User: The surface this minibinder covers is a patch of helices and a short loop on the DUF86 domain-containing protein from a Chloroflexota bacterium.

Target: MTRKRVYTDYLQDIAHYAEKAEQFVAGLDFEHFAANEEKTLAVTHALQIIGEAASHLPASLKQRYPDVSWVDIVGMRNLIVHGYYLVDLEVVWKTVQIDLPPLREVVAKMQRDLEQSDTDA

Starting binder: MISDEEALELARKLLERAIEVKGGPPYTEDQVHYIVLQARRLAELRGKTVEEIFEELEERVLA

Computed backbone of the complex, before any changes:
């Protein structure tokens, strides 16, 4: 398995779960989001998957896309399991509203850049 | 205002206290860094100091 093919899978996971997280909160305000345990669990799970996938990307790749705070994104993998009472849903909410849309745009660019590199003879 | 090292130490103390009071597995350094990032974000969102945010988080642990 080539390194490029592995990174493509991680980028696909980030893109897919970022889209899902945005869909789960669409049309809600924070109060209604925080009151809905199915959505808070689904969004938090999506963010953990995004963070785990981002942790597998090499630092040299991430440094080429500095508009994303990769430290914050990778950190999302720690949202629930070891501190249920320490997870703050306001931070989860703001992450989806503020951080995920530009992340999706950057990931789409990363995917295109990798495809272009793959087509070189 | 609080340095990164001071914030990391507050996060370690919080996680140690949480495990002592509530149980759970040992914390990781990734969790320490994430707690600091969360605290700085909450401080900005709520117009508080990072120290005030850690006090609030500790109250959740003790509740």
């Amino acid at each position: 398995m080539t390194r490029k093919r592995v990174y493509t899978d991680y980028l696909q996971d980030i893109a897919h779960y970022a889209e899902k997280a945005e869909q789960f909160v669409a049309g809600l305000d924070f109060e209604h989001f925080a009151a809905n345990e199915e959505k808070t669990l689904a969004v938090t799970h999506a963010l953990q998957i995004i963070g785990e996938a981002a942790s597998h990307l090499p630092a040299s790749l991430k440094q080429r896309y500095p508009d994303v705070s990769w430290v914050d994104i990778v950190g999302m993998r720690n949202l629930i399991v070891h501190g249920y009472y320490l997870v703050d849903l306001e931070v989860v909410w703001k992450t989806v509203q503020i951080d995920l849309p530009p992340l999706r745009e950057v990931v789409a660019k990363m995917q295109r850049d990798l495809e272009q590199s793959d087509t070189d003879a | 205002m609080i340095s990164d090292e001071e914030a990391l130490e507050l996060a370690r103390k919080l996680l140690e206290r949480a495990i002592e009071v509530k149980g759970g597995p040992p914390y990781t350094e990734d969790q320490v860094h994430y707690i600091v990032l969360q605290a700085r974000r909450l401080a900005e969102l709520r117009g508080k100091t990072v120290e005030e945010i850690f006090e609030e988080l500790e109250e959740r642990v003790l509740a």

How do they meet?

Expert: The binder's second helix lies across the patch, with its first and third helices touching one edge. All structures and binding effects here are computed and would need experiments to confirm them. The binder has 63 residues, so every higher number below belongs to the target. Each candidate is compared with the parent, the best design so far.

User: What does Q31M do? Binder Gln31 rests against target Asn78 and hydrogen-bonds to His82.

Expert: It is predicted to strengthen binding greatly, and this candidate becomes the parent. Met31 gives up the hydrogen bond, keeps Asn78 and reaches Leu79, probably burying more nonpolar surface. Binder Asp30 trades its Arg77 salt bridge for contacts with Val74, Gly75 and Asn78, while Arg41 loses a hydrogen bond to Thr95.

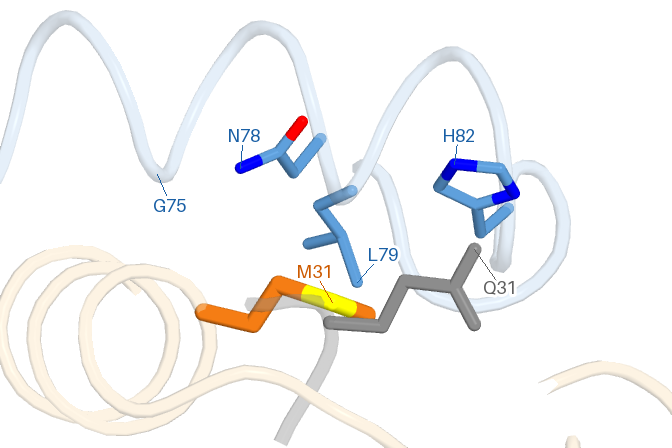
Q31M, with the old side chain gray, the new one orange, and target Gly75, Asn78, Leu79 and His82 blue. In every panel, a dashed line is a polar contact in that particular model; a bond that most other predictions lack is treated as absent in the text.

User: And Q38D? Binder Gln38 hydrogen-bonds to the target backbone at Leu86 and Asp88 and touches Val87 and Val91.

Expert: Predicted affinity falls sharply. The binder cannot be placed reliably, so its new contacts are unknown. Aspartate is shorter and lacks glutamine's hydrogen-bond donor, which probably breaks the backbone pairing.

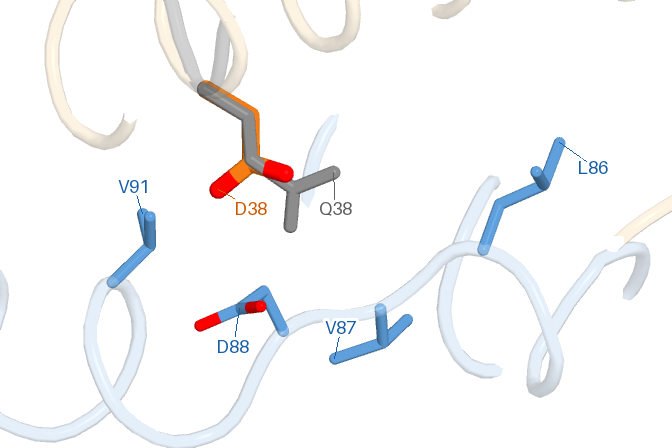
Q38D laid onto the parent's pose, beside target Leu86, Val87, Asp88 and Val91.

User: What about L14K, Y34W and R41A together? Binder Leu14 touches Leu86, Tyr34 covers Asp72, Gly75, Met76 and Leu79, and Arg41 meets Val91 and pairs with Asp99.

Expert: This candidate scores far below the parent. Trp34 adds Val91 and binder Val61 reaches Tyr85, but Lys14 has no stable contact and Ala41 only grazes Val91. Losing nonpolar packing and a salt bridge could both matter, though no mutation is isolated.

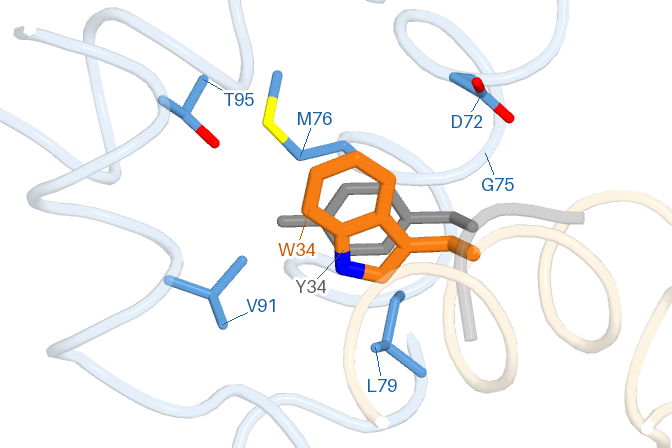
Y34W among target Asp72, Gly75, Met76, Leu79, Val91 and Thr95.

User: How does L14Y fare, replacing the binder leucine that touches target Leu86?

Expert: Predicted binding is greatly reduced. Tyr14 still meets Leu86, but binder Arg60 loses its hydrogen bond to the Val87 backbone. The larger ring may disturb the neighboring fit.

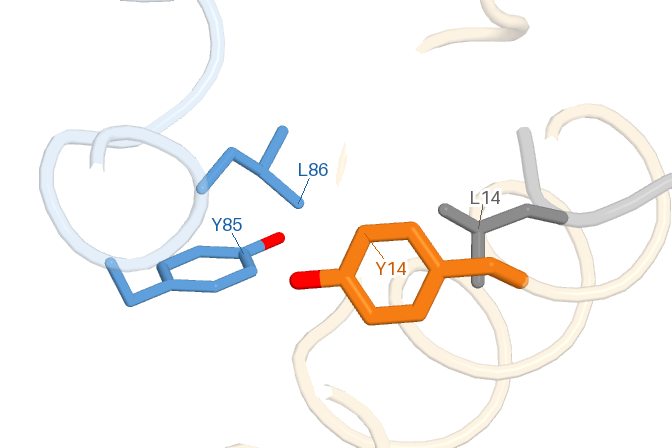
L14Y beside target Tyr85 and Leu86.

User: Take L15I, L42Y and R60K. Binder Leu15 grazes Leu79 and Leu86, Leu42 sits against Asp88 and Val91, and Arg60 bonds to the Val87 backbone and pairs with Asp88.

Expert: The set is expected to reduce affinity substantially. Ile15 brushes only Leu79, Tyr42 loses Val91, and Lys60 merely skims Tyr85 and Val87. Target Asp88 loses its salt bridges to binder positions 46 and 60, a plausible cost of the combination.

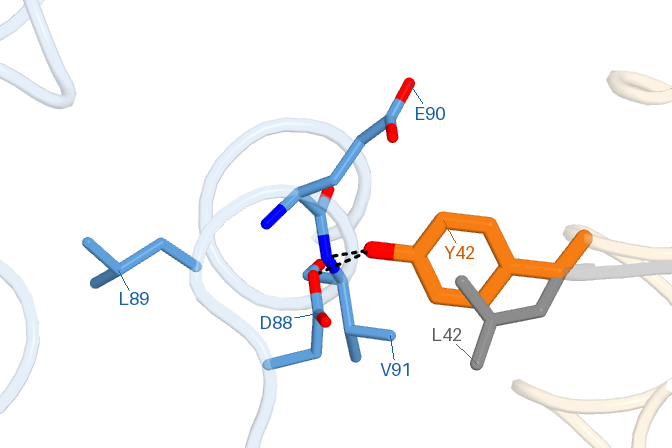
L42Y near target Asp88, Leu89, Glu90 and Val91.

User: What happens with A18V, where binder Ala18 lies against target Tyr85?

Expert: It is predicted to weaken binding greatly. Val18 touches both Tyr85 and Leu86, so the contacts alone don't explain the loss. A branched side chain may crowd this spot.

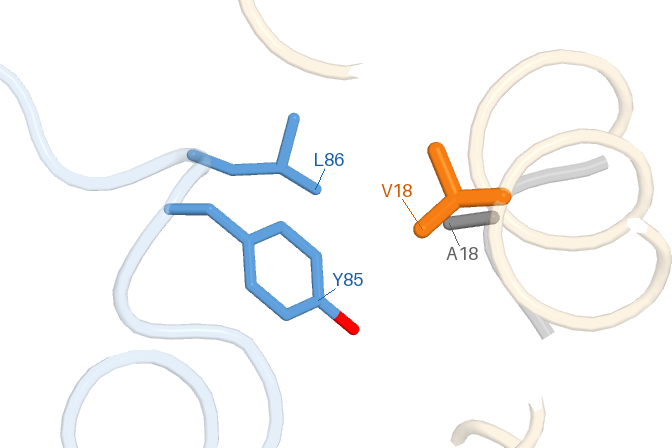
A18V beside target Tyr85 and Leu86.

User: And L14D, at the binder's Leu14 contact with Leu86?

Expert: Predicted affinity falls. Asp14 makes no lasting contact, and binder Arg60 loses its backbone hydrogen bond, although Val61 gains Tyr85. A carboxylate is presumably a poor partner for the target's leucine.

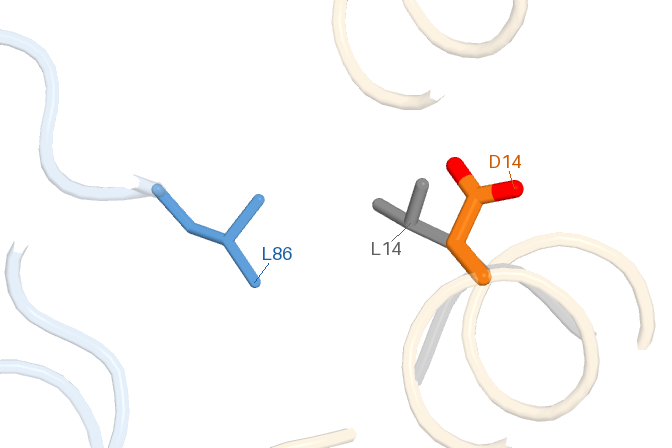
L14D near target Leu86.

User: Binder Ile35 touches target Leu79 and Leu86. What does I35E do?

Expert: It scores far below the parent, and no dependable bound arrangement emerges. Burying a charge against two leucines probably costs too much, since nothing there replaces the water it sheds.

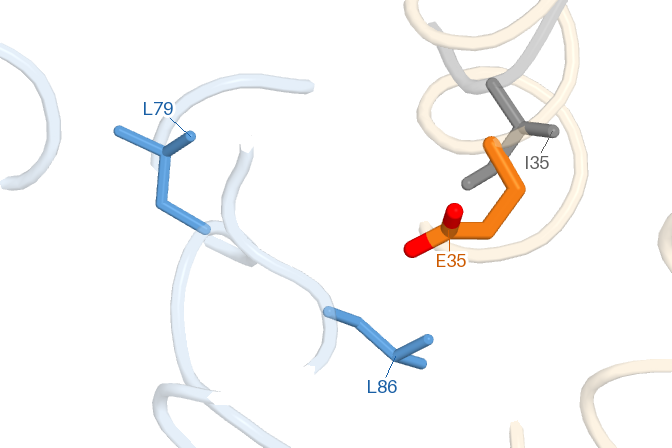
I35E with target Leu79 and Leu86.

User: How about K13R, D30S and L37F? Binder Lys13 has no stable target contact, Asp30 touches Val71, Val74 and Gly75 and hydrogen-bonds to Asn78, and Leu37 meets Asp72.

Expert: Predicted binding is essentially unchanged, so the parent stays. Arg13 remains out of contact, Ser30 keeps only Val74 and the Asn78 bond, and Phe37 meets Asp72. Binder Arg60 also settles against Asp88. Gains and losses may cancel.

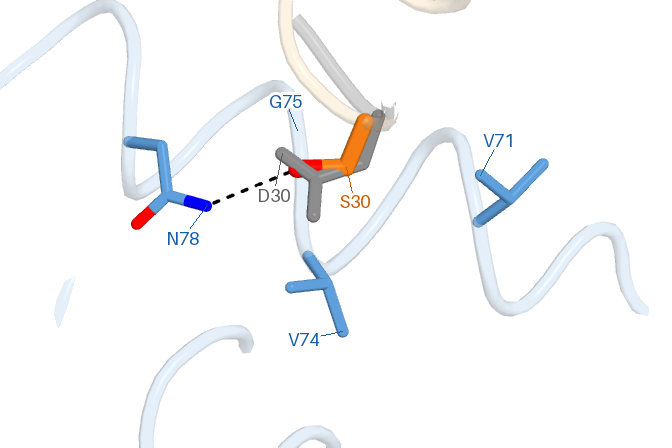
D30S beside target Val71, Val74, Gly75 and Asn78.

User: What if L37R replaces the binder leucine lying against Asp72?

Expert: It scores about level with the parent and is not kept. Arg37 forms salt bridges with Asp72 and Asp99, while binder Arg41 gains Lys94 and Gln38 loses its packing against Asp88. The new ion pairs may only repay the cost of pulling their charges from water.

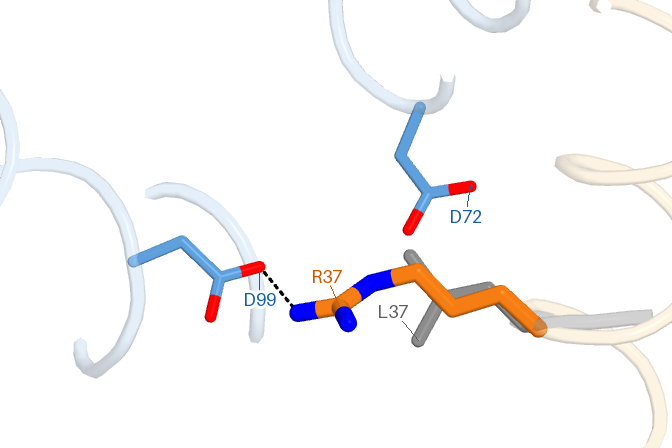
L37R with target Asp72 and Asp99.

User: And L37F alone, at that same Asp72 contact?

Expert: Predicted affinity rises, making this the parent, with Met31 and Phe37. The ring still lies against Asp72, and binder Arg41 gains Lys94. A broad, flat side chain may cover this surface better. That suggests K13R, D30S or both offset its benefit earlier.

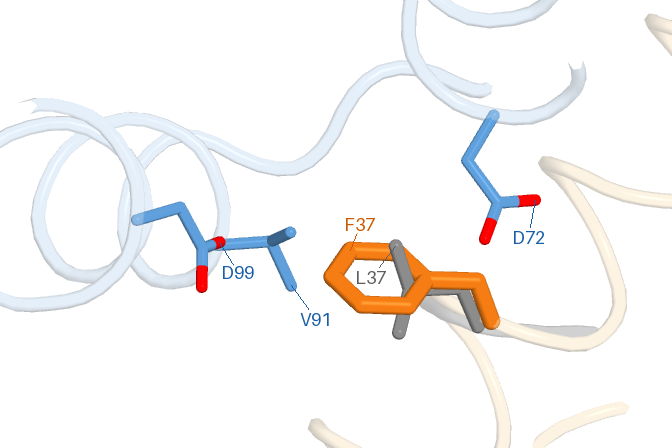
L37F near target Asp72, Val91 and Asp99.

User: Consider D30S, L45T and R46Y. Binder Asp30 has the contacts just described, Leu45 touches Glu90 and Lys94, and Arg46 pairs with Asp88 and Glu90.

Expert: Together they are predicted to weaken binding severely. Ser30 again loses Val71 and Gly75, Thr45 keeps only Lys94, and Tyr46 offers a hydrogen bond to Glu90 in place of the salt bridges. Removing a positive charge from this acidic patch probably contributes, but the effects cannot be separated.

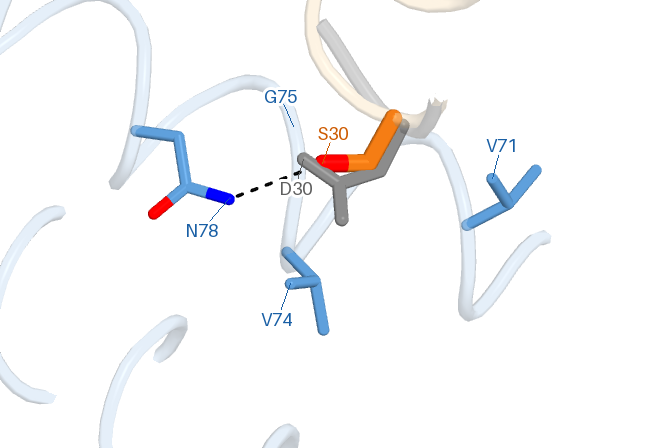
D30S against target Val71, Val74, Gly75 and Asn78.

User: What of V32A, I35M and E59G? Of these binder residues, only Ile35 steadily touches the target, at Leu79 and Leu86.

Expert: Predicted binding is reduced. Met35 keeps both leucines and the other two positions remain out of contact, but binder Leu14 loses Leu86. Glycine may loosen the third helix, or the smaller Ala32 may weaken the binder's own packing.

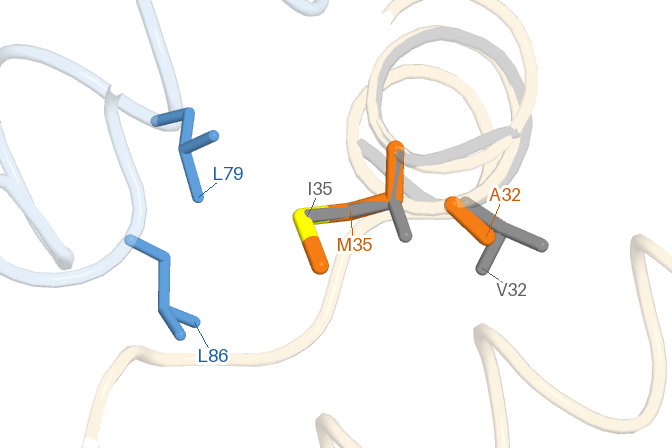
I35M and V32A with target Leu79 and Leu86.

User: Suppose I35M comes with L57F and E59A. Binder Leu57, like Ile35, touches Leu86, while Glu59 has no regular target partner.

Expert: This combination is expected to enhance affinity, and all three mutations enter the parent. Met35 meets Leu79 and Leu86, Phe57 meets Leu86, and Ala59 stays off the interface, while binder Arg60 loses its Val87 bond. Packing around Leu86 may be snugger, and alanine suits a helix better than glycine does, but no single mutation can take the credit.

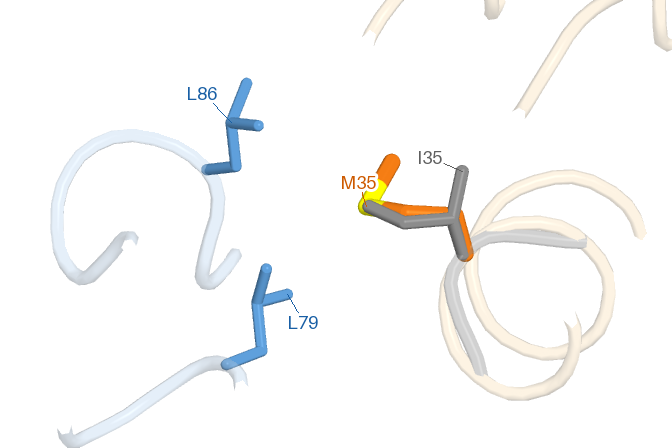
I35M beside target Leu79 and Leu86.

User: What does L42F do, given that binder Leu42 rests on Asp88 and Val91?

Expert: Predicted affinity falls steeply. Phe42 keeps both contacts, but binder Arg46 loses its salt bridge to Asp88. The candidate containing L42Y loses it too, suggesting that a ring here obstructs the pairing.

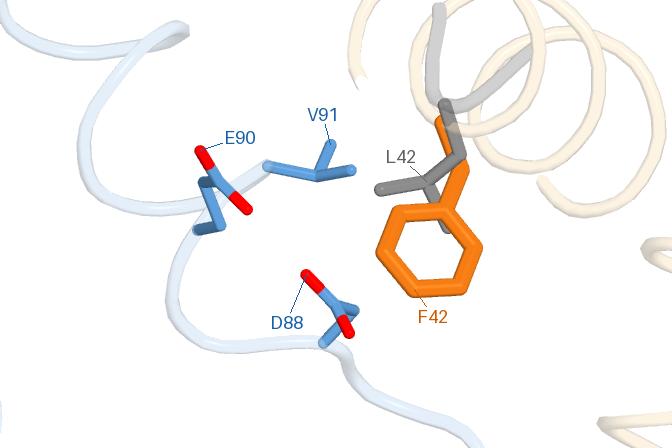
L42F near target Asp88, Glu90 and Val91.

User: And F57Y, where binder Phe57 touches Leu86?

Expert: It scores below the parent. Tyr57 keeps that contact and adds a hydrogen bond to the Leu86 backbone, but binder Leu14 loses Leu86 and Arg60 loses its Asp88 salt bridge. Accommodating the hydroxyl may cost more than its bond returns.

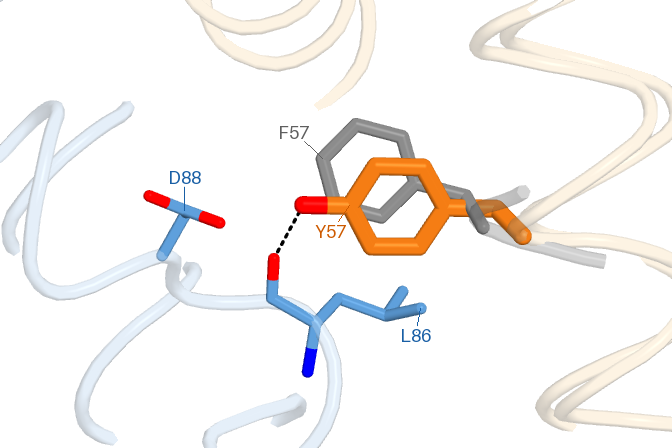
F57Y beside target Leu86 and Asp88.

User: How does F57N compare, replacing the same ring against Leu86?

Expert: Predicted binding is about unchanged, and the parent keeps Phe57. Asn57 still touches Leu86. The same Leu14 and Arg60 contacts disappear as with tyrosine, but Arg60 now bonds to the Tyr85 backbone and binder Val61 touches Tyr85, perhaps compensating. A ring does not appear essential here.

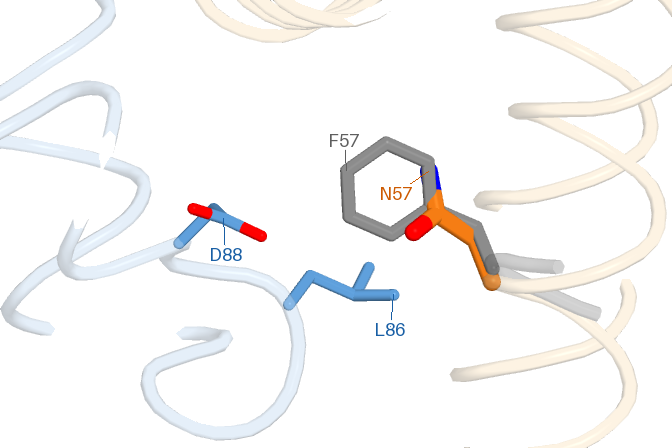
F57N beside target Leu86 and Asp88.

User: What about L14W, where the parent's leucine meets target Leu86?

Expert: It is expected to reduce affinity greatly. Trp14 finds no stable contact, binder Ala18 loses Tyr85 and Phe57 loses Leu86, although Gln38 gains Val87. The bulky indole probably disrupts this whole edge.

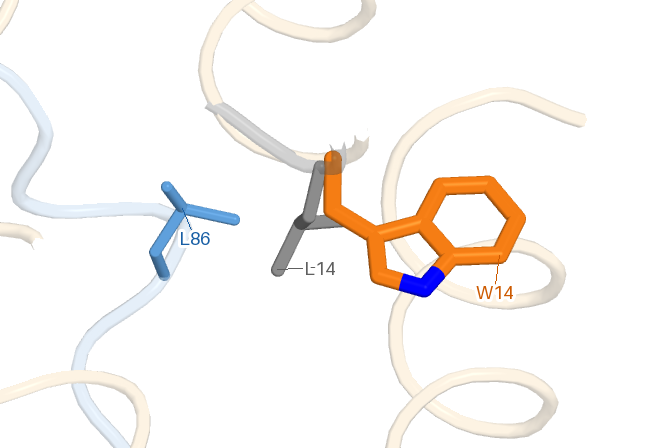
L14W near target Leu86.

User: Which design is best overall, and what does this target want from a binder?

Expert: The best carries Q31M, I35M, L37F, L57F and E59A. It scores far above the starting binder, and its interface is predicted with confidence.

Final binder: MISDEEALELARKLLERAIEVKGGPPYTEDMVHYMVFQARRLAELRGKTVEEIFEEFEARVLA

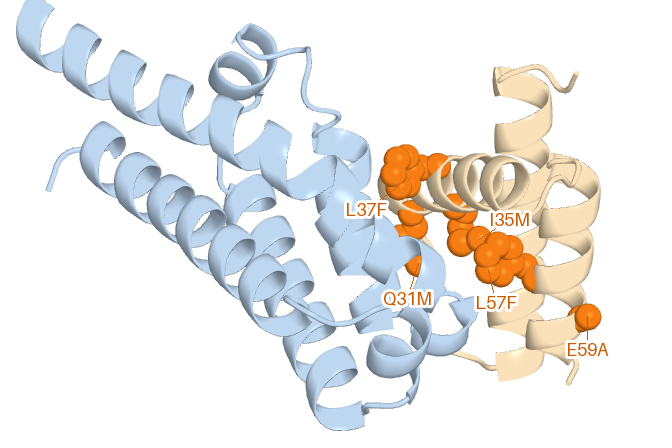
The final complex, with the target pale blue, the binder pale orange, and side chains that differ from the start as orange spheres.

The predictions favor well-fitted nonpolar side chains around target Leu79 and Leu86: methionine at binder position 31, methionine or isoleucine at 35, and leucine at 14. Position 57 accepts phenylalanine or asparagine more readily than tyrosine. They also favor small Ala18 against Tyr85, Phe37 over Asp72, and Gln38 for hydrogen bonds to the target backbone.

The best design keeps Asp30 and Tyr34 along the target helix around Gly75, Arg41 paired with Asp99, and Arg46 and Arg60 at the acidic patch around Asp88, although these positions are only changed in combinations.

The predictions argue against charges at 14, 35 and 38, rings at 14 and 42, and valine at 18. An added salt bridge or hydrogen bond does not by itself raise predicted affinity, so each is best judged alongside the neighboring contacts it disturbs.